Editing a nanobody against a DUF4325 protein

The target is a DUF4325 domain-containing protein from Flavobacteriaceae.

Target sequence: MIQIELNKKYGPVISDEESKLIYDELINLIDNNKTVKLNFKDIITMSTKSAKRIFGEIYFKMKPEDFYNRIIIENASSILQEIIYDSIINYSEGENK

Starting nanobody, numbered straight along the chain: QVQLAESGGGLVQAGGSLRLSCAASGRTSSLLDMGWFRQAPGKERDFVAGIRLSNGSTYYADSVKGRFTITRDNYKNTLYLQMDSLKPEDTAVYYCKGHGPTYSNILFAPVWGQGTLVTVSS

Predicted starting complex, target first:
């Protein structure tokens, strides 16, 4: 299992540029059959665009059971949990057109 | 939060059919996906079928493809599993599972029903 300490790598706010780095790292780990734990401790916020890039795209790239077994999201504030949930439920083919 | 309740299990002869239901109650609009799992005696819970609630896409274990069909009635907040061409090896307790926000330390922890027994006799 690979653990990513998001605050240590990116500080308390995830920028849109950093969301691309996170996405690229996650896709590479998933393609190499790794399990990833994302630790959101002390992350204050990220944009809807960032959340859709990281989570909206990946959720639909893999079967849901694979998503939950291989991407563990922990220590997110209730506000961040809503942002992440909304990025998945509102993401669809053509959502970003 | 969300509660799941399965029904429709029972005894059926090989080659027969059953339809299982999973009624979801509570904050059901928060679910991302739902699915069915089964556990035969002495075995681990195995995936059977699932559905993404945002777009309705379905996915199946290889062992049930072509025989089982998962559907959802969004109006009734009920998930169905139509099981056709049943075999004795389909005998198991069938569980409904869902994922949505839990507001716990780990995001999207699963919610399970209590299970419904399906017995397929030869």
């Amino acid at each position: 299992m690979i653990q990513i300490e998001l605050n240590k790598k990116y500080g308390p706010v995830i920028s849109d540029e950093e969301s691309k780095l996170i996405y690229d790292e996650l896709i590479n780990l998933i393609d190499n059959n790794k399990t990833v734990k994302l630790n959101f401790k002390d992350i204050i916020t990220m944009s809807t665009k960032s959340a859709k890039r990281i989570f909206g795209e990946i959720y639909f790239k893999m079967k849901p059971e694979d998503f939950y077994n291989r991407i563990i999201i922990e220590n997110a504030s209730s506000i961040l949990q809503e942002i992440i949930y909304d990025s998945i439920i509102n993401y669809s083919e053509g959502e970003n057109k | 939060q969300v509660q799941l309740a399965e029904s429709g299990g029972g005894l059926v002869q090989a080659g027969g059919s059953l339809r299982l239901s999973c009624a979801a109650s509570g904050r059901t609009s928060s679910l991302l996906d739902m699915g069915w799992f089964r556990q035969a005696p002495g075995k681990e819970r195995d995936f059977v079928a699932g559905i993404r609630l945002s777009n309705g896409s379905t996915y199946y274990a290889d062992s049930v493809k072509g025989r089982f069909t998962i559907t959802r009635d969004n109006y009734k907040n009920t998930l169905y599993l139509q099981m056709d061409s049943l075999k004795p090896e389909d005998t198991a307790v069938y569980y409904c599972k869902g994922h949505g926000p839990t507001y716990s330390n780990i995001l999207f922890a699963p919610v399970w029903g209590q299970g419904t027994l399906v017995t397929v006799s030869s």

Every structure here is a computer model of target and binder together, and every binding outcome is a prediction drawn from those models, not a measurement.

The first mutant is D33M, in the binder's CDR1. In the starting design, our baseline, D33 hydrogen bonds to the target's Y59 and Y68, rests against P64 and Y68, and sits near the like charge of E65. The calculation strongly disfavors the edit. It finds no convincing placement for the nanobody, so there are no new contacts to inspect. Methionine removes the charge conflict but cannot replace a carboxylate's hydrogen bonds to the tyrosines, which probably matter more.

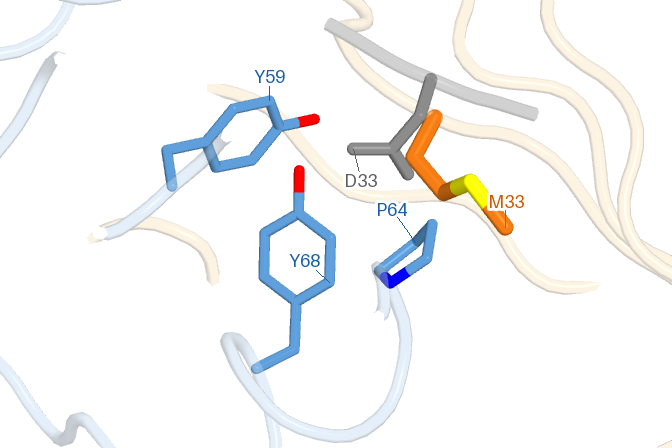
D33M beside target Y59, P64 and Y68, with the old side chain in gray, the new one in orange and target residues in blue. These views use one predicted model apiece and draw its polar contacts as dashes; the description keeps to bonds found in a majority of the models.

T102S trims a methyl group from a CDR3 residue that only grazes the target's Q81. Predicted binding is essentially unchanged. Serine grazes Q81 too, suggesting that the methyl does little. Elsewhere, binder R27 picks up a salt bridge to target E82 and binder D33 is no longer close to target E65, with no net benefit. The baseline stays.

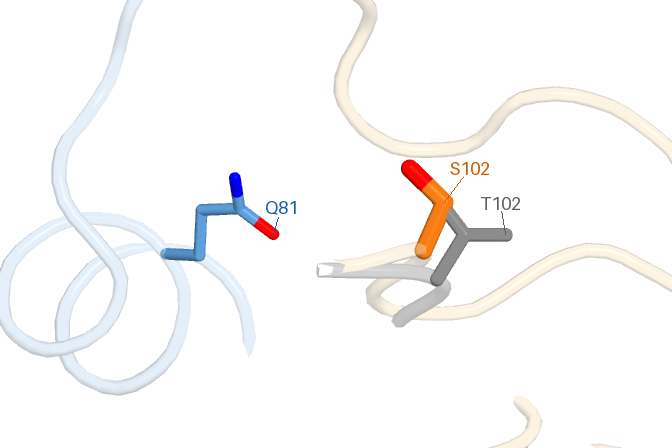
T102S next to target Q81.

The next mutant combines L32N in CDR1 with R52P and S54L in CDR2. Binder L32 lies against the target's Y85, I88 and I89, and S54 just brushes F60 and I89. Binder R52 hydrogen bonds to the backbone of target Y59 and M62 while leaning on Y59, F60 and P64. This is expected to be a much weaker binder, and its docking is uncertain. A polar asparagine seems ill suited to a greasy patch, and proline lacks arginine's hydrogen bond donors, but the blame cannot be divided among the three edits.

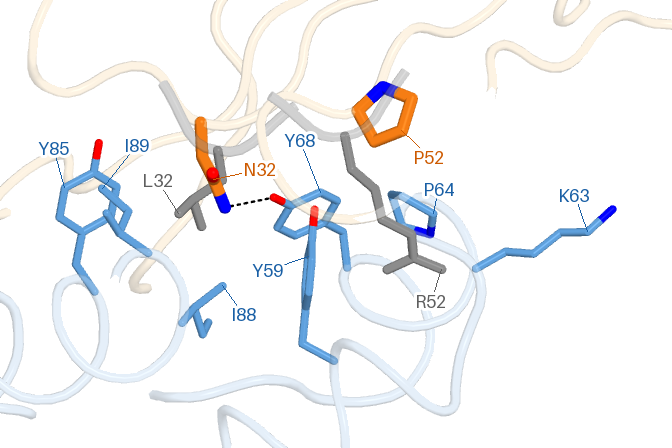
L32N and R52P, with target Y59, K63, P64, Y68, Y85, I88 and I89.

S104G removes a side chain in CDR3, where the serine makes a backbone hydrogen bond to the target's Q81. By the model, the mutant is about as likely to bind as the baseline. The bond disappears and glycine is left at the fringe of Q81, so that bond appears dispensable here. The edit is not kept.

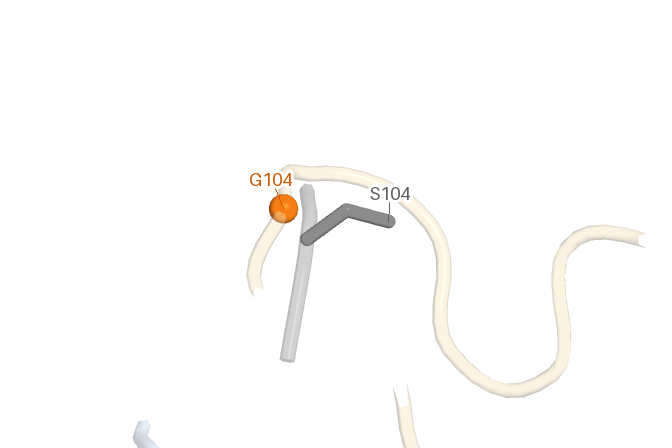
S104G, with no target residue near enough to be drawn.

H99L changes the CDR3 histidine that sits against the target's Y68. It is predicted to diminish binding sharply, and no reliable complex emerges. Leucine is hydrophobic but neither flat nor polar, and a site between the target's aromatic Y68 and acidic E65 may call for those qualities.

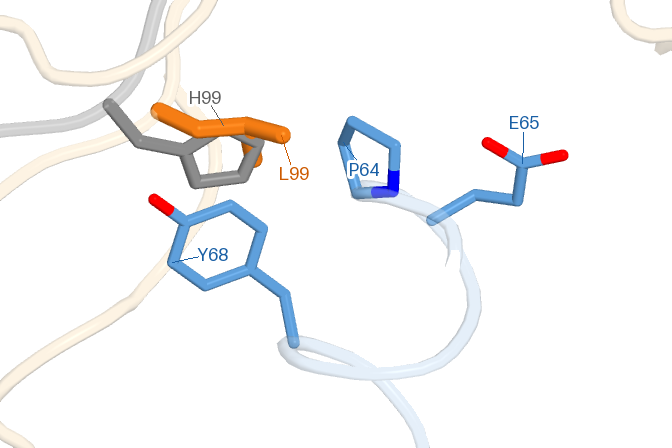
H99L among target P64, E65 and Y68.

Three CDR3 edits come together in H99Y, T102S and N105P. Beforehand, H99 contacts the target's Y68, T102 skims Q81, and N105 pairs backbone to backbone with N75. The calculation favors the combination, and all three edits enter the baseline. Each new residue keeps its predecessor's contact. Binder D33 now nestles against target Y59 and is clear of E65, and binder R52 adds a hydrogen bond to target Y59. Binder Y103, however, gives up its backbone bond to target Q81 and its packing against E82. Tyrosine may offer Y68 a broader ring, and proline may stiffen the loop in a useful shape. T102S was neutral alone, which points toward the other two edits without singling out either.

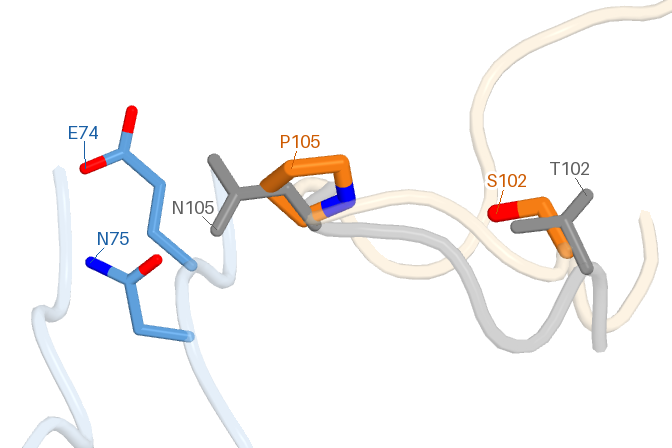
N105P and T102S, with target E74 and N75.

R52H alters the CDR2 arginine by itself. That side chain now hydrogen bonds to the target's Y59, as well as to the backbone of Y59 and M62, and lies along Y59, F60 and P64. The edit is expected to hurt badly, and the model cannot seat the mutant with confidence. Histidine is probably too short, and has too few donors, to reach the backbone carbonyls as arginine does.

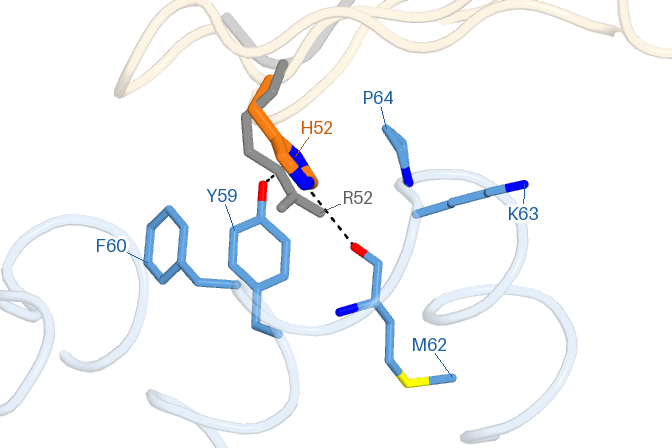
R52H facing target Y59, F60, M62, K63 and P64.

I106L swaps one isomer for another in CDR3, at a residue in light contact with the target's I72, I73 and E74. The model makes this mutant less likely to bind, so it is set aside. Leucine touches the same residues just as lightly, while binder F108 loses contact with target I84. Those changes explain little, though isoleucine's preference for an extended backbone could help this stretch lie along the target's strand.

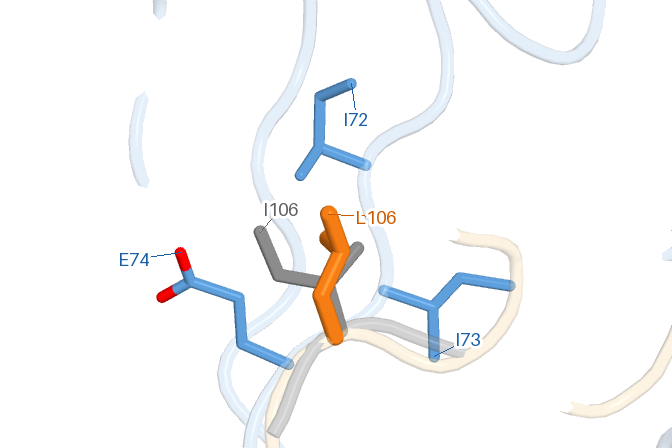
I106L alongside target I72, I73 and E74.

S102L puts a larger, hydrophobic side chain where the binder's serine hardly meets the target's Q81. The prediction is for a weaker binder. Leucine does settle against target Q81 and Y85, and binder Y103 gains hydrogen bonds to Q81 and E82. But binder S30 and P101 both lose their hold on Y85, and the binder's own Y59 parts from target K63. With threonine and serine about equal here, the likely lesson is that extra bulk displaces neighboring contacts. Serine stays.

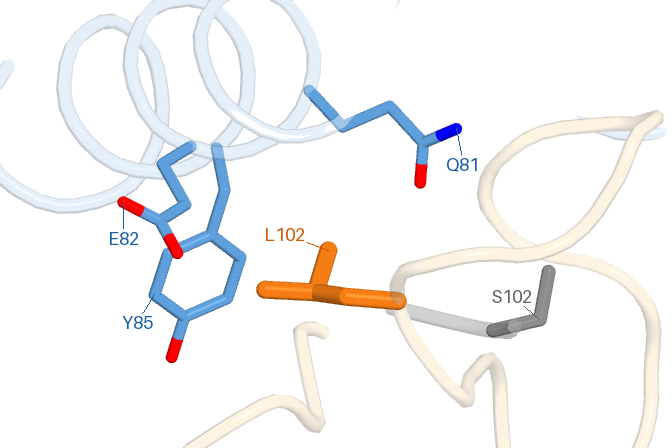
S102L with target Q81, E82 and Y85.

Another mutant carries R52K, Y99D and F108L. Binder R52 holds the target segment from Y59 to P64, Y99 rests on target Y68, and F108, in CDR3, fits among the target's F67, Y68, I73, I84 and I88. Binding is predicted to fall steeply, with no trustworthy arrangement of the pair. Lysine keeps the charge but not arginine's fan of donors, aspartate brings a negative charge near target E65, and leucine offers less surface than phenylalanine. Any or all of these could be responsible.

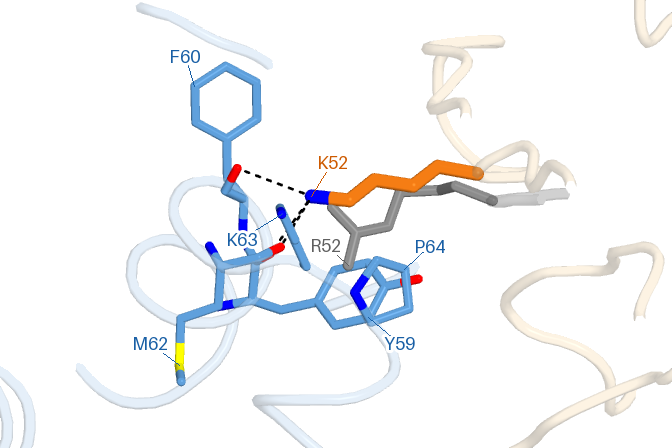
R52K near target Y59, F60, M62, K63 and P64.

S29I, R52Y and Y99D span all three CDRs. Binder S29 is only at the edge of the target's Y85, R52 makes its hydrogen bonds to target Y59 and M62, and Y99 covers target Y68. By the model, this mutant is far less likely to bind, and its position on the target is unresolved. Losing the arginine could be enough, judging by R52H, so we learn little about the other two edits.

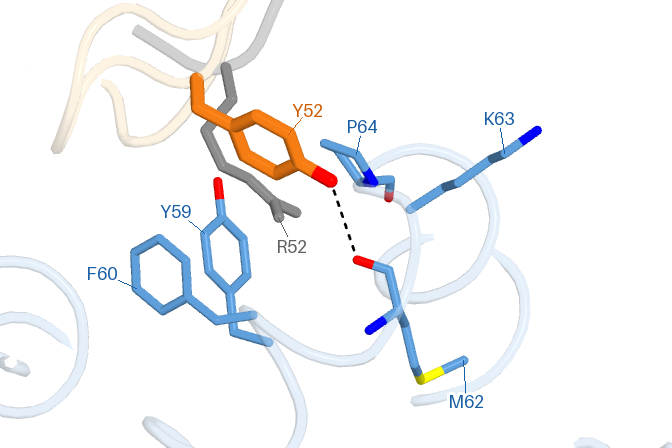
R52Y near target Y59, F60, M62, K63 and P64.

S104G returns, this time on the baseline containing Y99, S102 and P105, where the serine has only a glancing contact with the target's Q81. Here the edit is predicted to boost binding, and it is carried forward. Binder G104 and Y103 both make backbone hydrogen bonds to target Q81, Y103 regains its packing against E82, and I106 closes in on E74. In exchange, binder S30 loses its backbone bond to target Y85 and F108 slips off I84. Glycine's flexibility may be useful next to a rigid proline, which would explain why the same edit made no difference earlier.

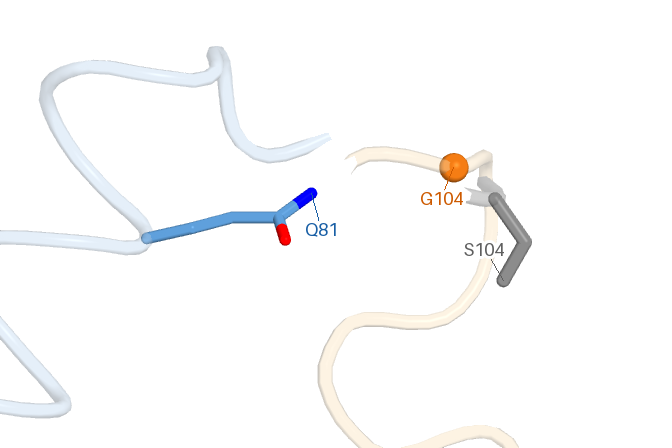
S104G beside target Q81.

L32Y, K97Y and F108V are tried together. Binder L32 contacts the target's Y85 and I88, K97 in CDR3 forms a salt bridge with E65, and F108 is surrounded by F67, Y68, I73 and I88. The trio is heavily disfavored by the calculation, which yields no dependable complex. Crowding at 32, a lost charge pair at 97 and a hollow at 108 are all plausible causes that this mutant cannot separate.

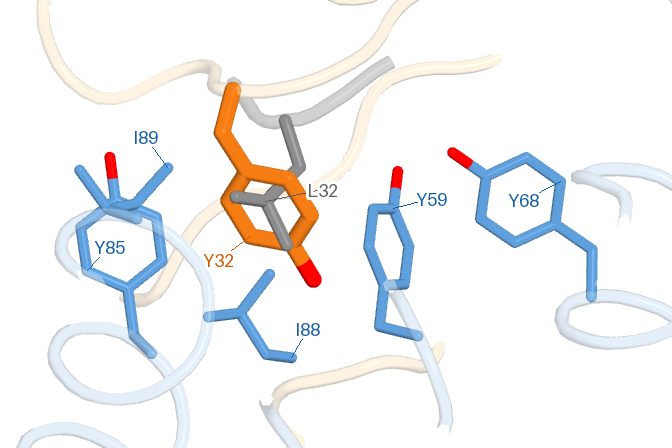
L32Y with target Y59, Y68, Y85, I88 and I89.

F108G, on its own, removes the binder ring that sits among the target's F67, Y68, I73 and I88. The expected result is a far weaker binder, with no settled position on the target. Glycine would leave that hydrophobic cluster uncovered and loosen the loop, so the phenylalanine looks like an anchor.

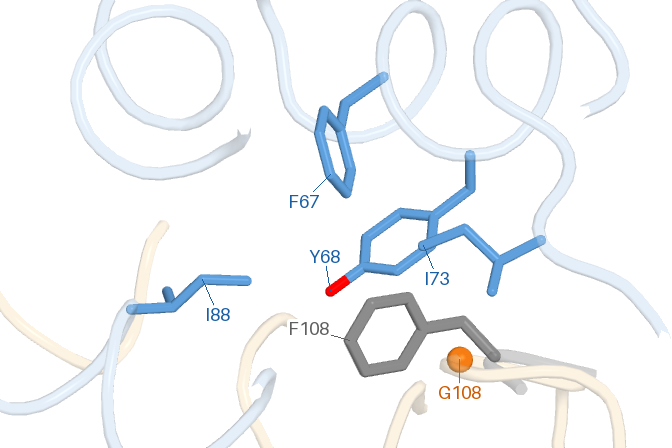
F108G amid target F67, Y68, I73 and I88.

Y99R replaces a binder tyrosine that, in the current baseline, hydrogen bonds to the target's E65 and lies against both E65 and Y68. The edit is expected to hurt and is not adopted. Arginine does form a salt bridge with E65 and still reaches Y68, and binder S30 and L32 gain contacts with target Y85 and I89, respectively. However, binder D33 is again near target E65, D33 and R52 each lose a contact with target Y59, and binder S29 loses its backbone bond to Y85. Taken with H99L, this suggests that the site prefers a ring with a polar edge, and that a new salt bridge need not pay for disturbing the neighbors.

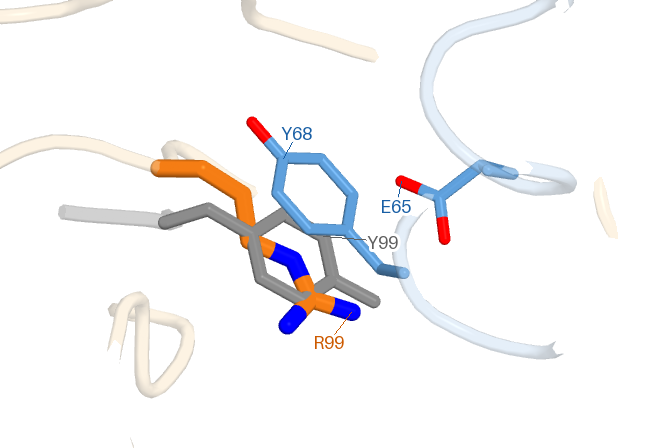
Y99R with target E65 and Y68.

L107M changes a CDR3 residue that pairs backbone to backbone with the target's I73 and tucks its side chain against I73, Q81 and I84. The mutant is expected to be a stronger binder and becomes the baseline. Methionine preserves all of this and also reaches target Y85, although binder F108 loses touch with I88. A longer, unbranched chain probably fits the space between the target's strand and helix more comfortably.

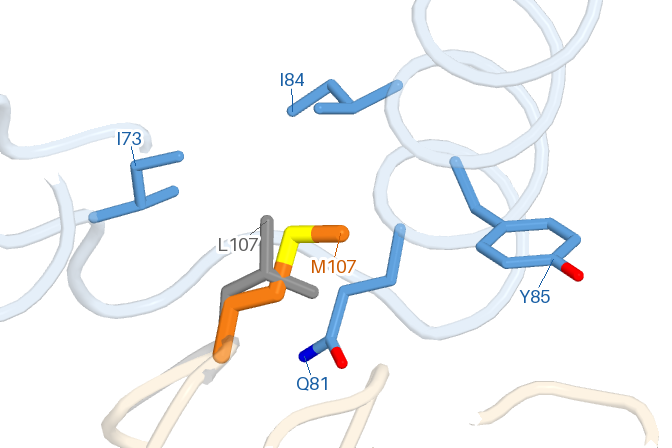
L107M among target I73, Q81, I84 and Y85.

That mutant is the best design overall, carrying H99Y, T102S, S104G, N105P and L107M, all in CDR3. Its interface is modeled with confidence, and it is predicted to bind far better than the starting nanobody.

Final sequence: QVQLAESGGGLVQAGGSLRLSCAASGRTSSLLDMGWFRQAPGKERDFVAGIRLSNGSTYYADSVKGRFTITRDNYKNTLYLQMDSLKPEDTAVYYCKGYGPSYGPIMFAPVWGQGTLVTVSS

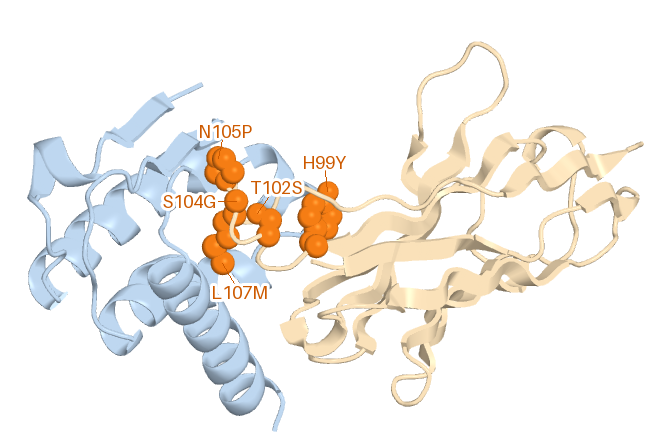
The final complex, with the target in pale blue, the binder in pale orange and the side chains that differ from the start as orange spheres.

The predictions favor a binder that pairs a polar grip with a hydrophobic one. On the polar side, binder D33 and R52 supply hydrogen bonds around the target's Y59, M62 and Y68, and neither tolerates the replacement tried on its own. Position 99 does best with a polar aromatic, such as tyrosine, against target E65 and Y68. Binder K97 pairs with E65 as well, though it is never tested alone.

On the hydrophobic side, the models favor a large ring at binder position 108, against target F67, Y68 and I73, and methionine at 107, reaching toward I84 and Y85. Binder L32, also never tested alone, covers target Y85, I88 and I89. The loop leading to 107 is predicted to do best with a small residue at 102, glycine and proline at 104 and 105, and isoleucine at 106, while making backbone bonds to target Q81, N75 and I73. The calculations argue against stripping the polar groups from 33, shortening 52, emptying 108, adding bulk at 102, or trading the ring at 99 for leucine or arginine, even when the swap offers an attractive new contact.